Side-chain changes in a nanobody against an Rrf2 family regulator

The starting design is a nanobody modelled against a largely helical patch of an Rrf2 family transcriptional regulator from a Chloroflexota bacterium, which it meets with both CDR loops and framework. All structures here, and every gain, loss or tie, are computed estimates rather than measurements.

Target: MLSRRADYGVRAMLDVALQSPTNRLVVAEIAERQSIPAHFLAKIVPRLARAGLLQTSLGASGGVTLAVPADQITLLQIIEAIDGPLTLNLCSIDPIQCHQSKDCVLLDVWCNAQTKLNETLAQTRLVDLVAHQRRVASENKS

Starting nanobody: EVQLVESGGGVVQPGGSLRLSCVASRIISRLNTVAWYRQTPGNQRDWLATIFPTGSTNYADSVKGRFTVSRDNAKNTVYLQMNSLRPEDTALYYCRDLPRDYWGQGTLVTVSS

Predicted complex (target, then binder):
């Protein structure tokens, strides 16, 4: 299951991307727009900045922007920056369990599912989510 | 993992190259997302590059095209290949396995003519 922290991180990244790369955003405003508890966002933003997904400004503004263009950011990168590898079970990442389960038919199923999950998240770029969100918003206002 | 050790720093002339290494002090856990930073005296650490567990990479504009981050999972090691070095690249270089809160001592790179 996607952690609450990773979910909030994805929503924060989408909010930053939606507001234009030229705008420096106040963390409190991101929290309000996305209904993220401020204390969670205060811990999430530094993790995203350390991973090179957000850039934070020191001084009076204290604002955030994307550290790289939205077309170079994937959902998988955001999740991995916050939680590390997203795994379906321990056997798929535990070296001790991999050899024990070599003959287990369930391991093949879990490895295939894990691969498809990773591919889906790695192919989903932040820029594509922004474009989709803007289309939905435009259609609702028409 | 609590401890990462940076190495490979040294003195080099402008235009030269160095390869930095980031190694877990013991192989008791697998490196996850690893990022490289640098710091000059009196300044904050600047992010340079990140390599994710799946192998994808991101770079800061100041080093894109000159620096390459790579990983060798069998050795539990991440590398930073630095080419076309400039005097402004002179700094103490750090790696970090995210989301750990520890900073090591770093490895010094001096680019001088």
């Amino acid at each position: 299951m996607l952690s609450r922290r990773a979910d909030y991180g994805v929503r924060a990244m989408l909010d930053v991307a939606l507001q234009s790369p030229t705008n420096r955003l106040v963390v409190a405003e991101i929290a309000e727009r996305q209904s993220i508890p401020a204390h969670f966002l205060a811990k999430i933003v530094p993790r995203l900045a350390r991973a090179g997904l957000l850039q934070t400004s020191l001084g009076a503004s204290g604002g955030v922007t994307l550290a790289v263009p939205a077309d170079q950011i994937t959902l998988l990168q955001i999740i991995e920056a916050i939680d590390g590898p997203l795994t379906l079970n321990l056997c798929s990442i535990d070296p001790i369990q991999c050899h024990q389960s070599k003959d287990c038919v369930l391991l093949d199923v879990w490895c295939n599912a894990q691969t498809k999950l990773n591919e889906t998240l790695a192919q989903t770029r932040l820029v594509d989510l922004v474009a989709h969100q803007r289309r939905v918003a435009s259609e609702n206002k028409s | 993992e609590v401890q990462l050790v940076e190495s490979g720093g040294g003195v080099v002339q402008p235009g030269g190259s160095l390869r930095l290494s980031c190694v877990a002090s013991r192989i008791i856990s697998r490196l996850n997302t690893v990022a490289w930073y640098r710091q000059t005296p009196g300044n904050q650490r600047d992010w340079l590059a990140t390599i994710f567990p799946t192998g994808s990479t991101n770079y800061a504009d100041s080093v894109k095209g000159r620096f390459t981050v790579s990983r060798d999972n069998a050795k539990n090691t991440v590398y930073l290949q630095m080419n076309s070095l400039r005097p402004e690249d002179t700094a103490l270089y750090y790696c970090r396995d995210l989301p750990r809160d520890y900073w090591g001592q770093g490895t010094l790179v001096t680019v001088s003519s």

Numbering runs sequentially along each chain, without an antibody scheme. In CDR2, Phe52, Pro53 and Thr54 cover the target's Leu76, Gln77, Glu80 and Pro85, while Ser56 and Asn58 hydrogen-bond to Gln77. Thr33 in CDR1 and Thr50 in CDR2 bond to the target's backbone at Glu80 and Ala51, respectively. In CDR3, Leu98 and Arg96 lie against the target's Arg50, the latter despite their like charges. From the framework, Tyr37 bonds to the backbone of Arg50, Trp47 rests on the target's Gly52 and Val68, and Lys64 bonds to its Gln72.

Mutations are always in the nanobody, and each design is built on and compared with the baseline, the best design so far.

The first design, p.Phe52Tyr, adds a hydroxyl to the ring lying against the target's Gln77. Predicted affinity is far lower, and the baseline stands. The complex cannot be modelled reliably, so there are no new contacts to read; the hydroxyl may lack room or a partner.

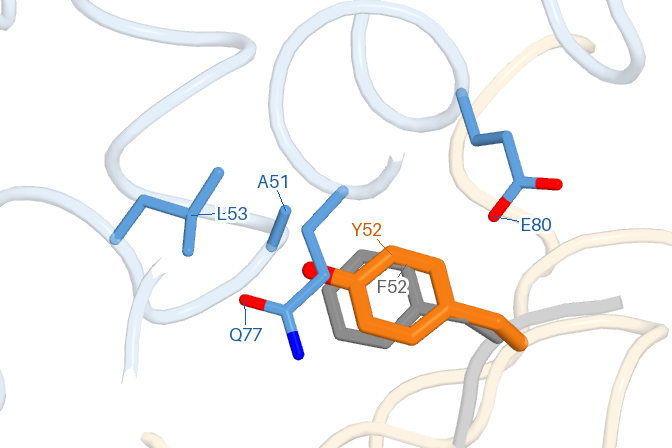
p.Phe52Tyr overlaid on the baseline pose, with the old side chain gray, the new one orange and the target's Ala51, Leu53, Gln77 and Glu80 blue. Dashes in these pictures mark polar contacts in a single prediction; some don't hold up in repeat predictions, and the text doesn't count them.

The mutation p.Gly55Asp replaces a CDR2 glycine that has no steady contact with the target. This design ranks better and becomes the baseline. The aspartate has no lasting contact either, but the nanobody's Asn32 now meets the target's Pro85. The benefit may be indirect, through the shape of the loop.

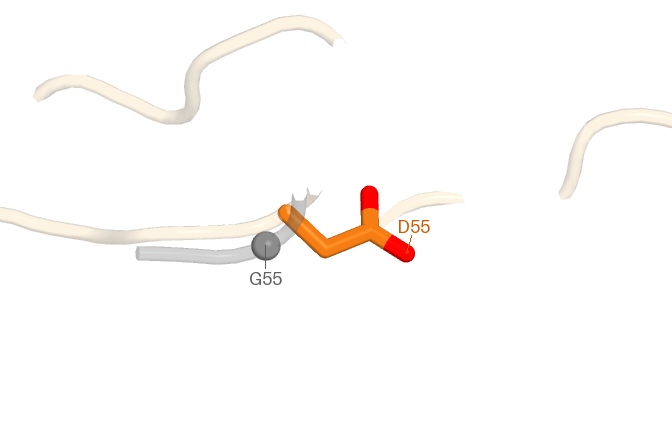
p.Gly55Asp, with no target residue near enough to draw.

Next, p.Thr33Leu and p.Ser56Pro come together. In this baseline Thr33 only grazes the target's Glu80 and Ala81, and Ser56 hydrogen-bonds to Gln77. The modelled interaction gets much weaker, and both are discarded. Leu33 reaches Ala81, and Pro56 bonds to Gln77 through its backbone. The nanobody's Asp55 now engages the target's Thr74, Leu76 and Gln77, while Thr54 leaves Leu76. Proline may reshape CDR2, but the two effects cannot be separated.

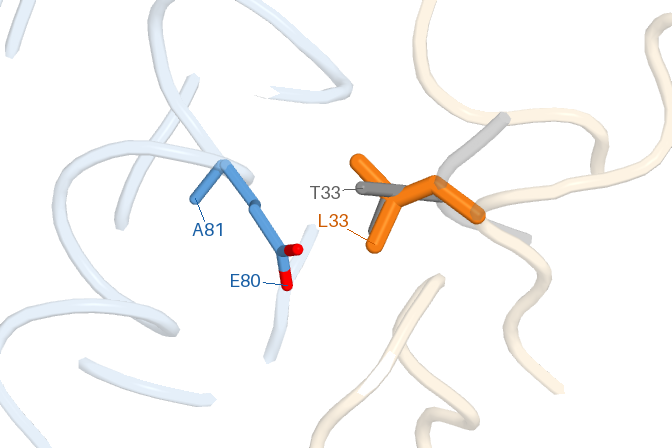
p.Thr33Leu beside the target's Glu80 and Ala81.

The mutation p.Phe52Tyr returns on the Asp55 background, where the phenylalanine touches both Gln77 and Glu80 of the target. It ranks far worse and is dropped. Again no dependable placement emerges, suggesting that the site is ill suited to a polar ring tip.

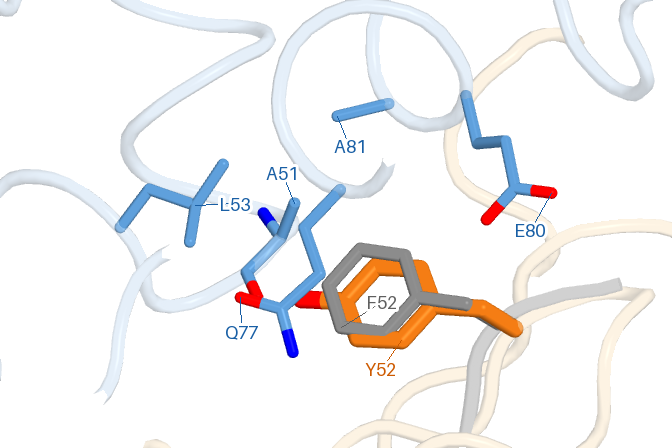
p.Phe52Tyr overlaid on the baseline pose, near the target's Ala51, Leu53, Gln77, Glu80 and Ala81.

With p.Phe52Ile, the same ring against Gln77 and Glu80 gives way to a branched aliphatic group. The change is computed to be strongly unfavorable, so Phe52 stays. The binding geometry is uncertain, but hydrophobicity alone seems insufficient: the flat shape probably matters.

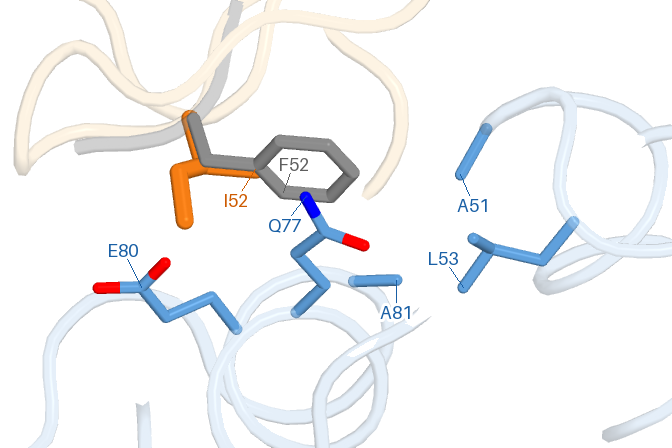
p.Phe52Ile overlaid on the baseline pose, near the target's Ala51, Leu53, Gln77, Glu80 and Ala81.

Another design combines p.Phe52Met with p.Pro99Asp in CDR3, where the proline leans on the target's Arg47. Predicted affinity is much lower, and neither is kept. No trustworthy complex forms in the model. Flexible methionine may be a poor substitute for the ring, though losing the rigid proline could also contribute.

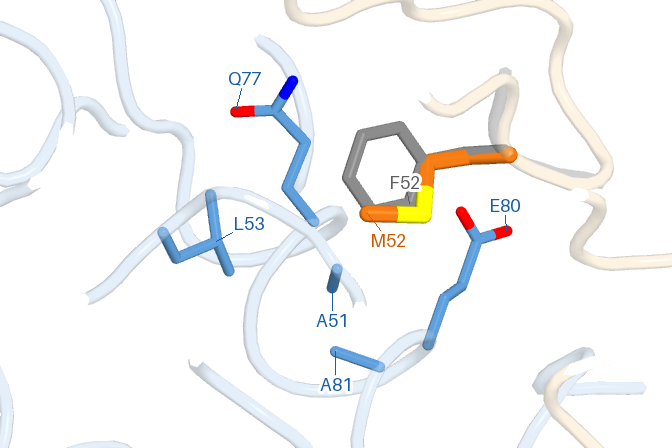
p.Phe52Met among the target's Ala51, Leu53, Gln77, Glu80 and Ala81.

The mutation p.Thr54Asn changes a residue resting against the target's Leu76. The design ranks far worse, leaving the baseline in place. Its position on the target is unresolved. Asparagine lacks threonine's methyl group and beta branch, which may suit the neighboring leucine or support the loop.

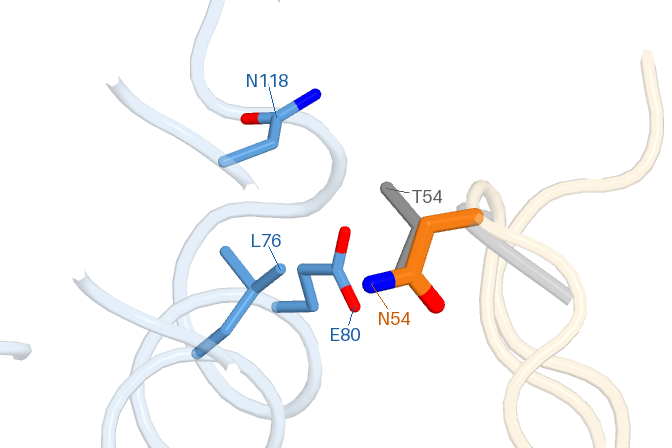
p.Thr54Asn overlaid on the baseline pose, near the target's Leu76, Glu80 and Asn118.

In p.Asn58Ile, a side chain that hydrogen-bonds to the target's Gln77 becomes nonpolar. The modelled interaction gets stronger, and Ile58 joins the baseline. It settles against the target's Gly52 and Leu53, near the nanobody's Trp47. Covering this loop with hydrocarbon is probably worth more than the lost hydrogen bond.

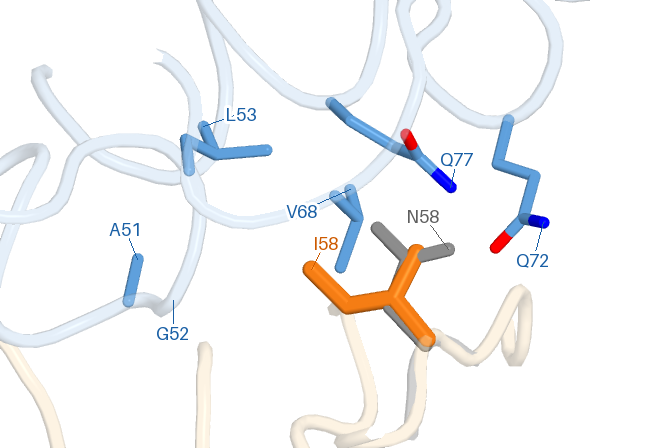
p.Asn58Ile with the target's Ala51, Gly52, Leu53, Val68, Gln72 and Gln77.

The mutation p.Leu98Ala shortens the CDR3 residue that covers the target's Arg50 and Ala51. Predicted affinity is about the same, and the baseline keeps leucine. Alanine still touches both and adds a backbone hydrogen bond to Arg50, which the nanobody's Asp101 also reaches. Meanwhile Trp47 loses the target's Ala51, and Ile58 loses Gly52 and Leu53. The gains and losses may cancel.

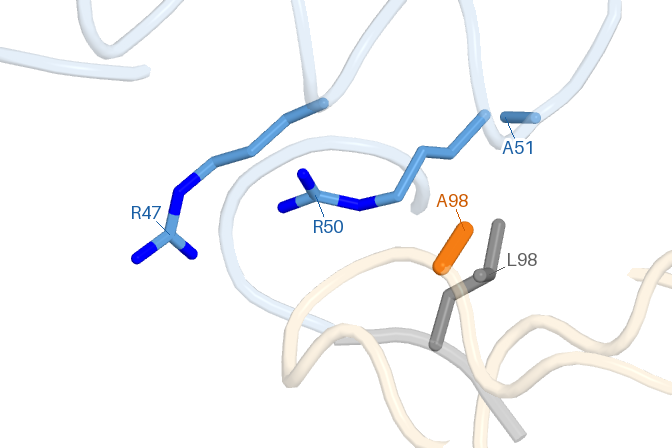
p.Leu98Ala near the target's Arg47, Arg50 and Ala51.

Next comes p.Thr54Asp, at a threonine that now touches the target's Leu76 and hydrogen-bonds to Glu80. This is computed to be highly unfavorable and is set aside. The model offers no reliable arrangement. Like asparagine, aspartate gives up the methyl and hydroxyl, and its charge may also repel Glu80.

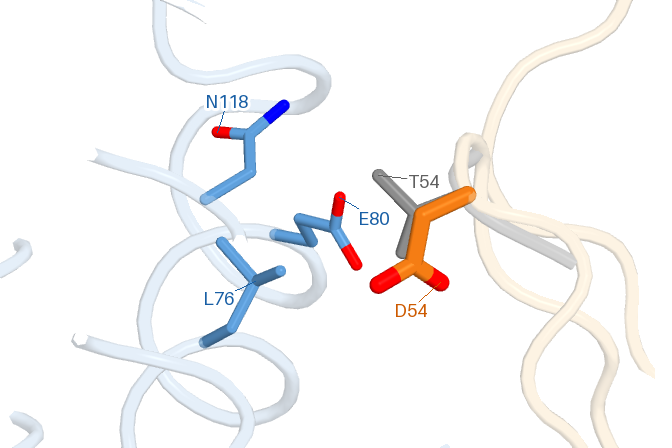
p.Thr54Asp overlaid on the baseline pose, near the target's Leu76, Glu80 and Asn118.

The mutation p.Ser56Met removes the hydroxyl that bonds to the target's Gln77. The modelled interaction gets far weaker, so serine remains. The docking is too uncertain to interpret, but this result and the Pro56 design both fit a preference for a small polar side chain.

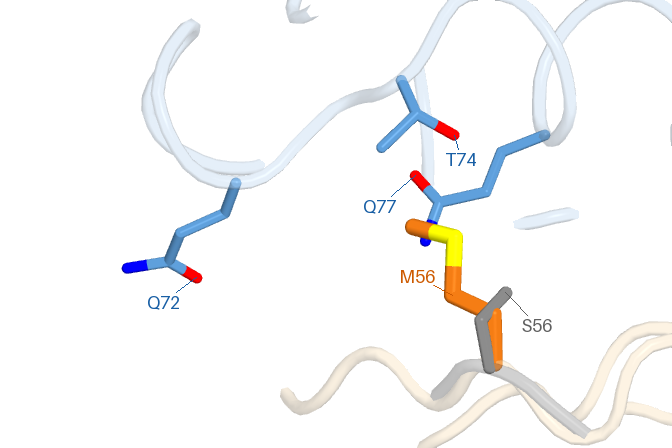
p.Ser56Met overlaid on the baseline pose, near the target's Gln72, Thr74 and Gln77.

A further design pairs p.Phe52Tyr with p.Leu98Gln, altering the contacts with the target's Gln77 and Glu80 and with Arg50 and Ala51, respectively. It ranks far worse and is not carried forward. No convincing complex is predicted. Tyrosine alone did this on earlier backgrounds, so little can be learned about glutamine.

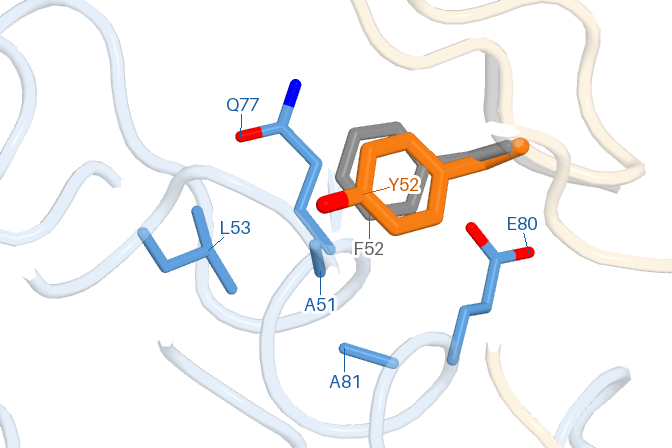
p.Phe52Tyr overlaid on the baseline pose, near the target's Ala51, Leu53, Gln77, Glu80 and Ala81.

The mutations p.Thr33Phe and p.Pro53Ser both adjoin the target's Glu80: Thr33 bonds to its backbone, and Pro53 lies against it and Pro85. Predicted affinity is higher, and the pair enters the baseline. Phe33 spreads over the target's Ala51, Glu80 and Ala81. Ser53 hydrogen-bonds to Glu80 through both backbone and side chain while still touching Pro85, and Leu98 gains a backbone bond to Arg50. Contacts from Asn32 to Pro85, Thr50's side chain to Ala51 and Thr54 to Leu76 lapse. The ring plausibly covers the exposed alanines while serine supplies donors that proline lacks, but neither can be credited alone.

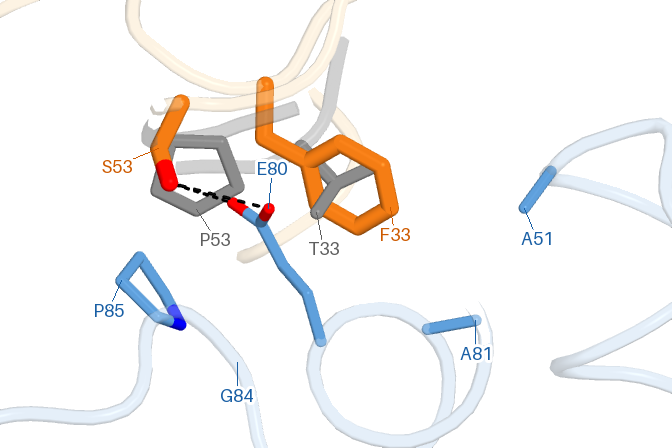
p.Thr33Phe and p.Pro53Ser with the target's Ala51, Glu80, Ala81, Gly84 and Pro85.

On this background, p.Leu98Ala trims a leucine that both covers the target's Arg50 and Ala51 and bonds to Arg50 through its backbone. The design ranks far worse, and leucine is retained. Ala98 only brushes Arg50, and the salt bridge from the nanobody's Asp101 to Arg50 disappears, although Phe52 gains Ala51. Alanine seems tolerable only when CDR3 can still settle against Arg50, as it did earlier.

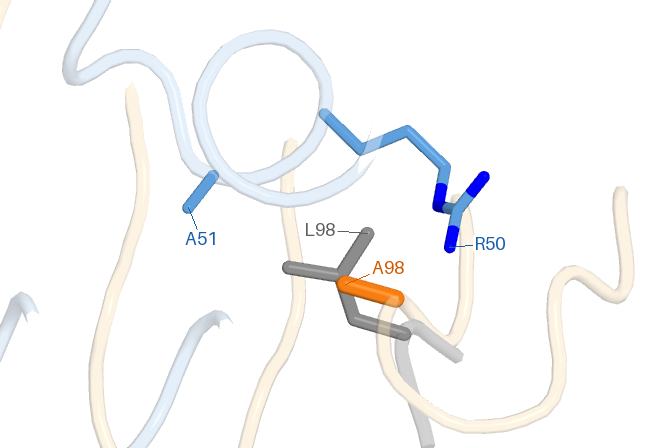
p.Leu98Ala beside the target's Arg50 and Ala51.

Then p.Phe33His and p.Leu98Tyr change a pair of residues that both touch the target's Ala51. The combination is computed to be unfavorable, and the baseline holds. His33 hydrogen-bonds to Glu80 and still meets Ala81, while Tyr98 leaves Arg50 to bond with the target's Arg47 and touch Asp83 and Gly84. Both abandon Ala51, although Thr50 and Phe52 pick it up and Asn32 regains Pro85. The new polar contacts may not repay the lost packing, with either mutation possibly responsible.

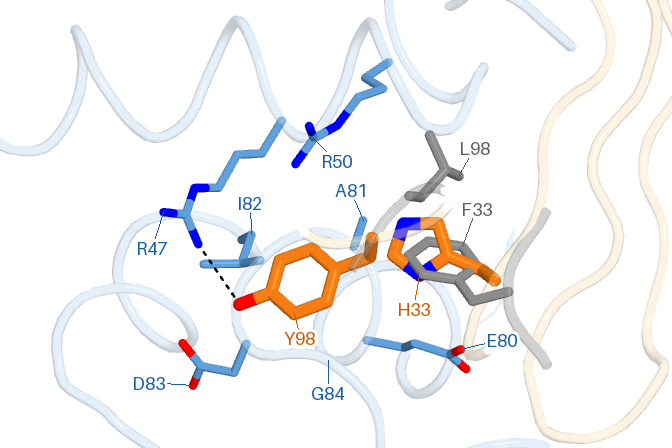
p.Phe33His and p.Leu98Tyr with the target's Arg47, Arg50, Glu80, Ala81, Asp83 and Gly84.

The best design overall carries p.Thr33Phe, p.Pro53Ser, p.Gly55Asp and p.Asn58Ile. It ranks far better than the start, and its interface is predicted with confidence.

Final nanobody: EVQLVESGGGVVQPGGSLRLSCVASRIISRLNFVAWYRQTPGNQRDWLATIFSTDSTIYADSVKGRFTVSRDNAKNTVYLQMNSLRPEDTALYYCRDLPRDYWGQGTLVTVSS

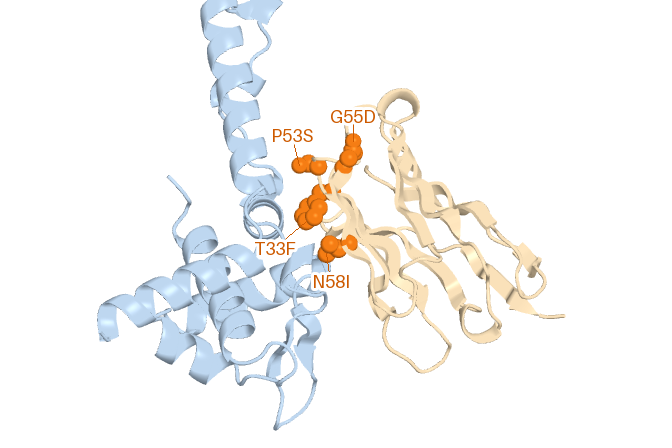
The final complex, with the target pale blue, the nanobody pale orange and the changed side chains as orange spheres.

The predictions favor nonpolar cover for the target's small residues and hydrogen bonds to the polar ones beside them. On the nanobody, that means phenylalanine at 52 against Gln77 and Glu80, isoleucine at 58 beside Trp47 over Gly52 and Val68, and, as a pair, Phe33 over Ala51 and Ala81 with Ser53 bonding to Glu80. They also favor a small hydroxyl at 56 for Gln77, threonine at 54, aspartate at 55 for reasons the contacts leave unclear, and leucine at 98, with Asp101 nearby, for Arg50. The bonds from Tyr37, Thr50 and Lys64 remain in the final model but were never tested by mutation. The changes to avoid, by these predictions, are tyrosine or an aliphatic residue at 52, asparagine or aspartate at 54, a long nonpolar side chain at 56, and shortening Leu98 once Phe33 and Ser53 are in place.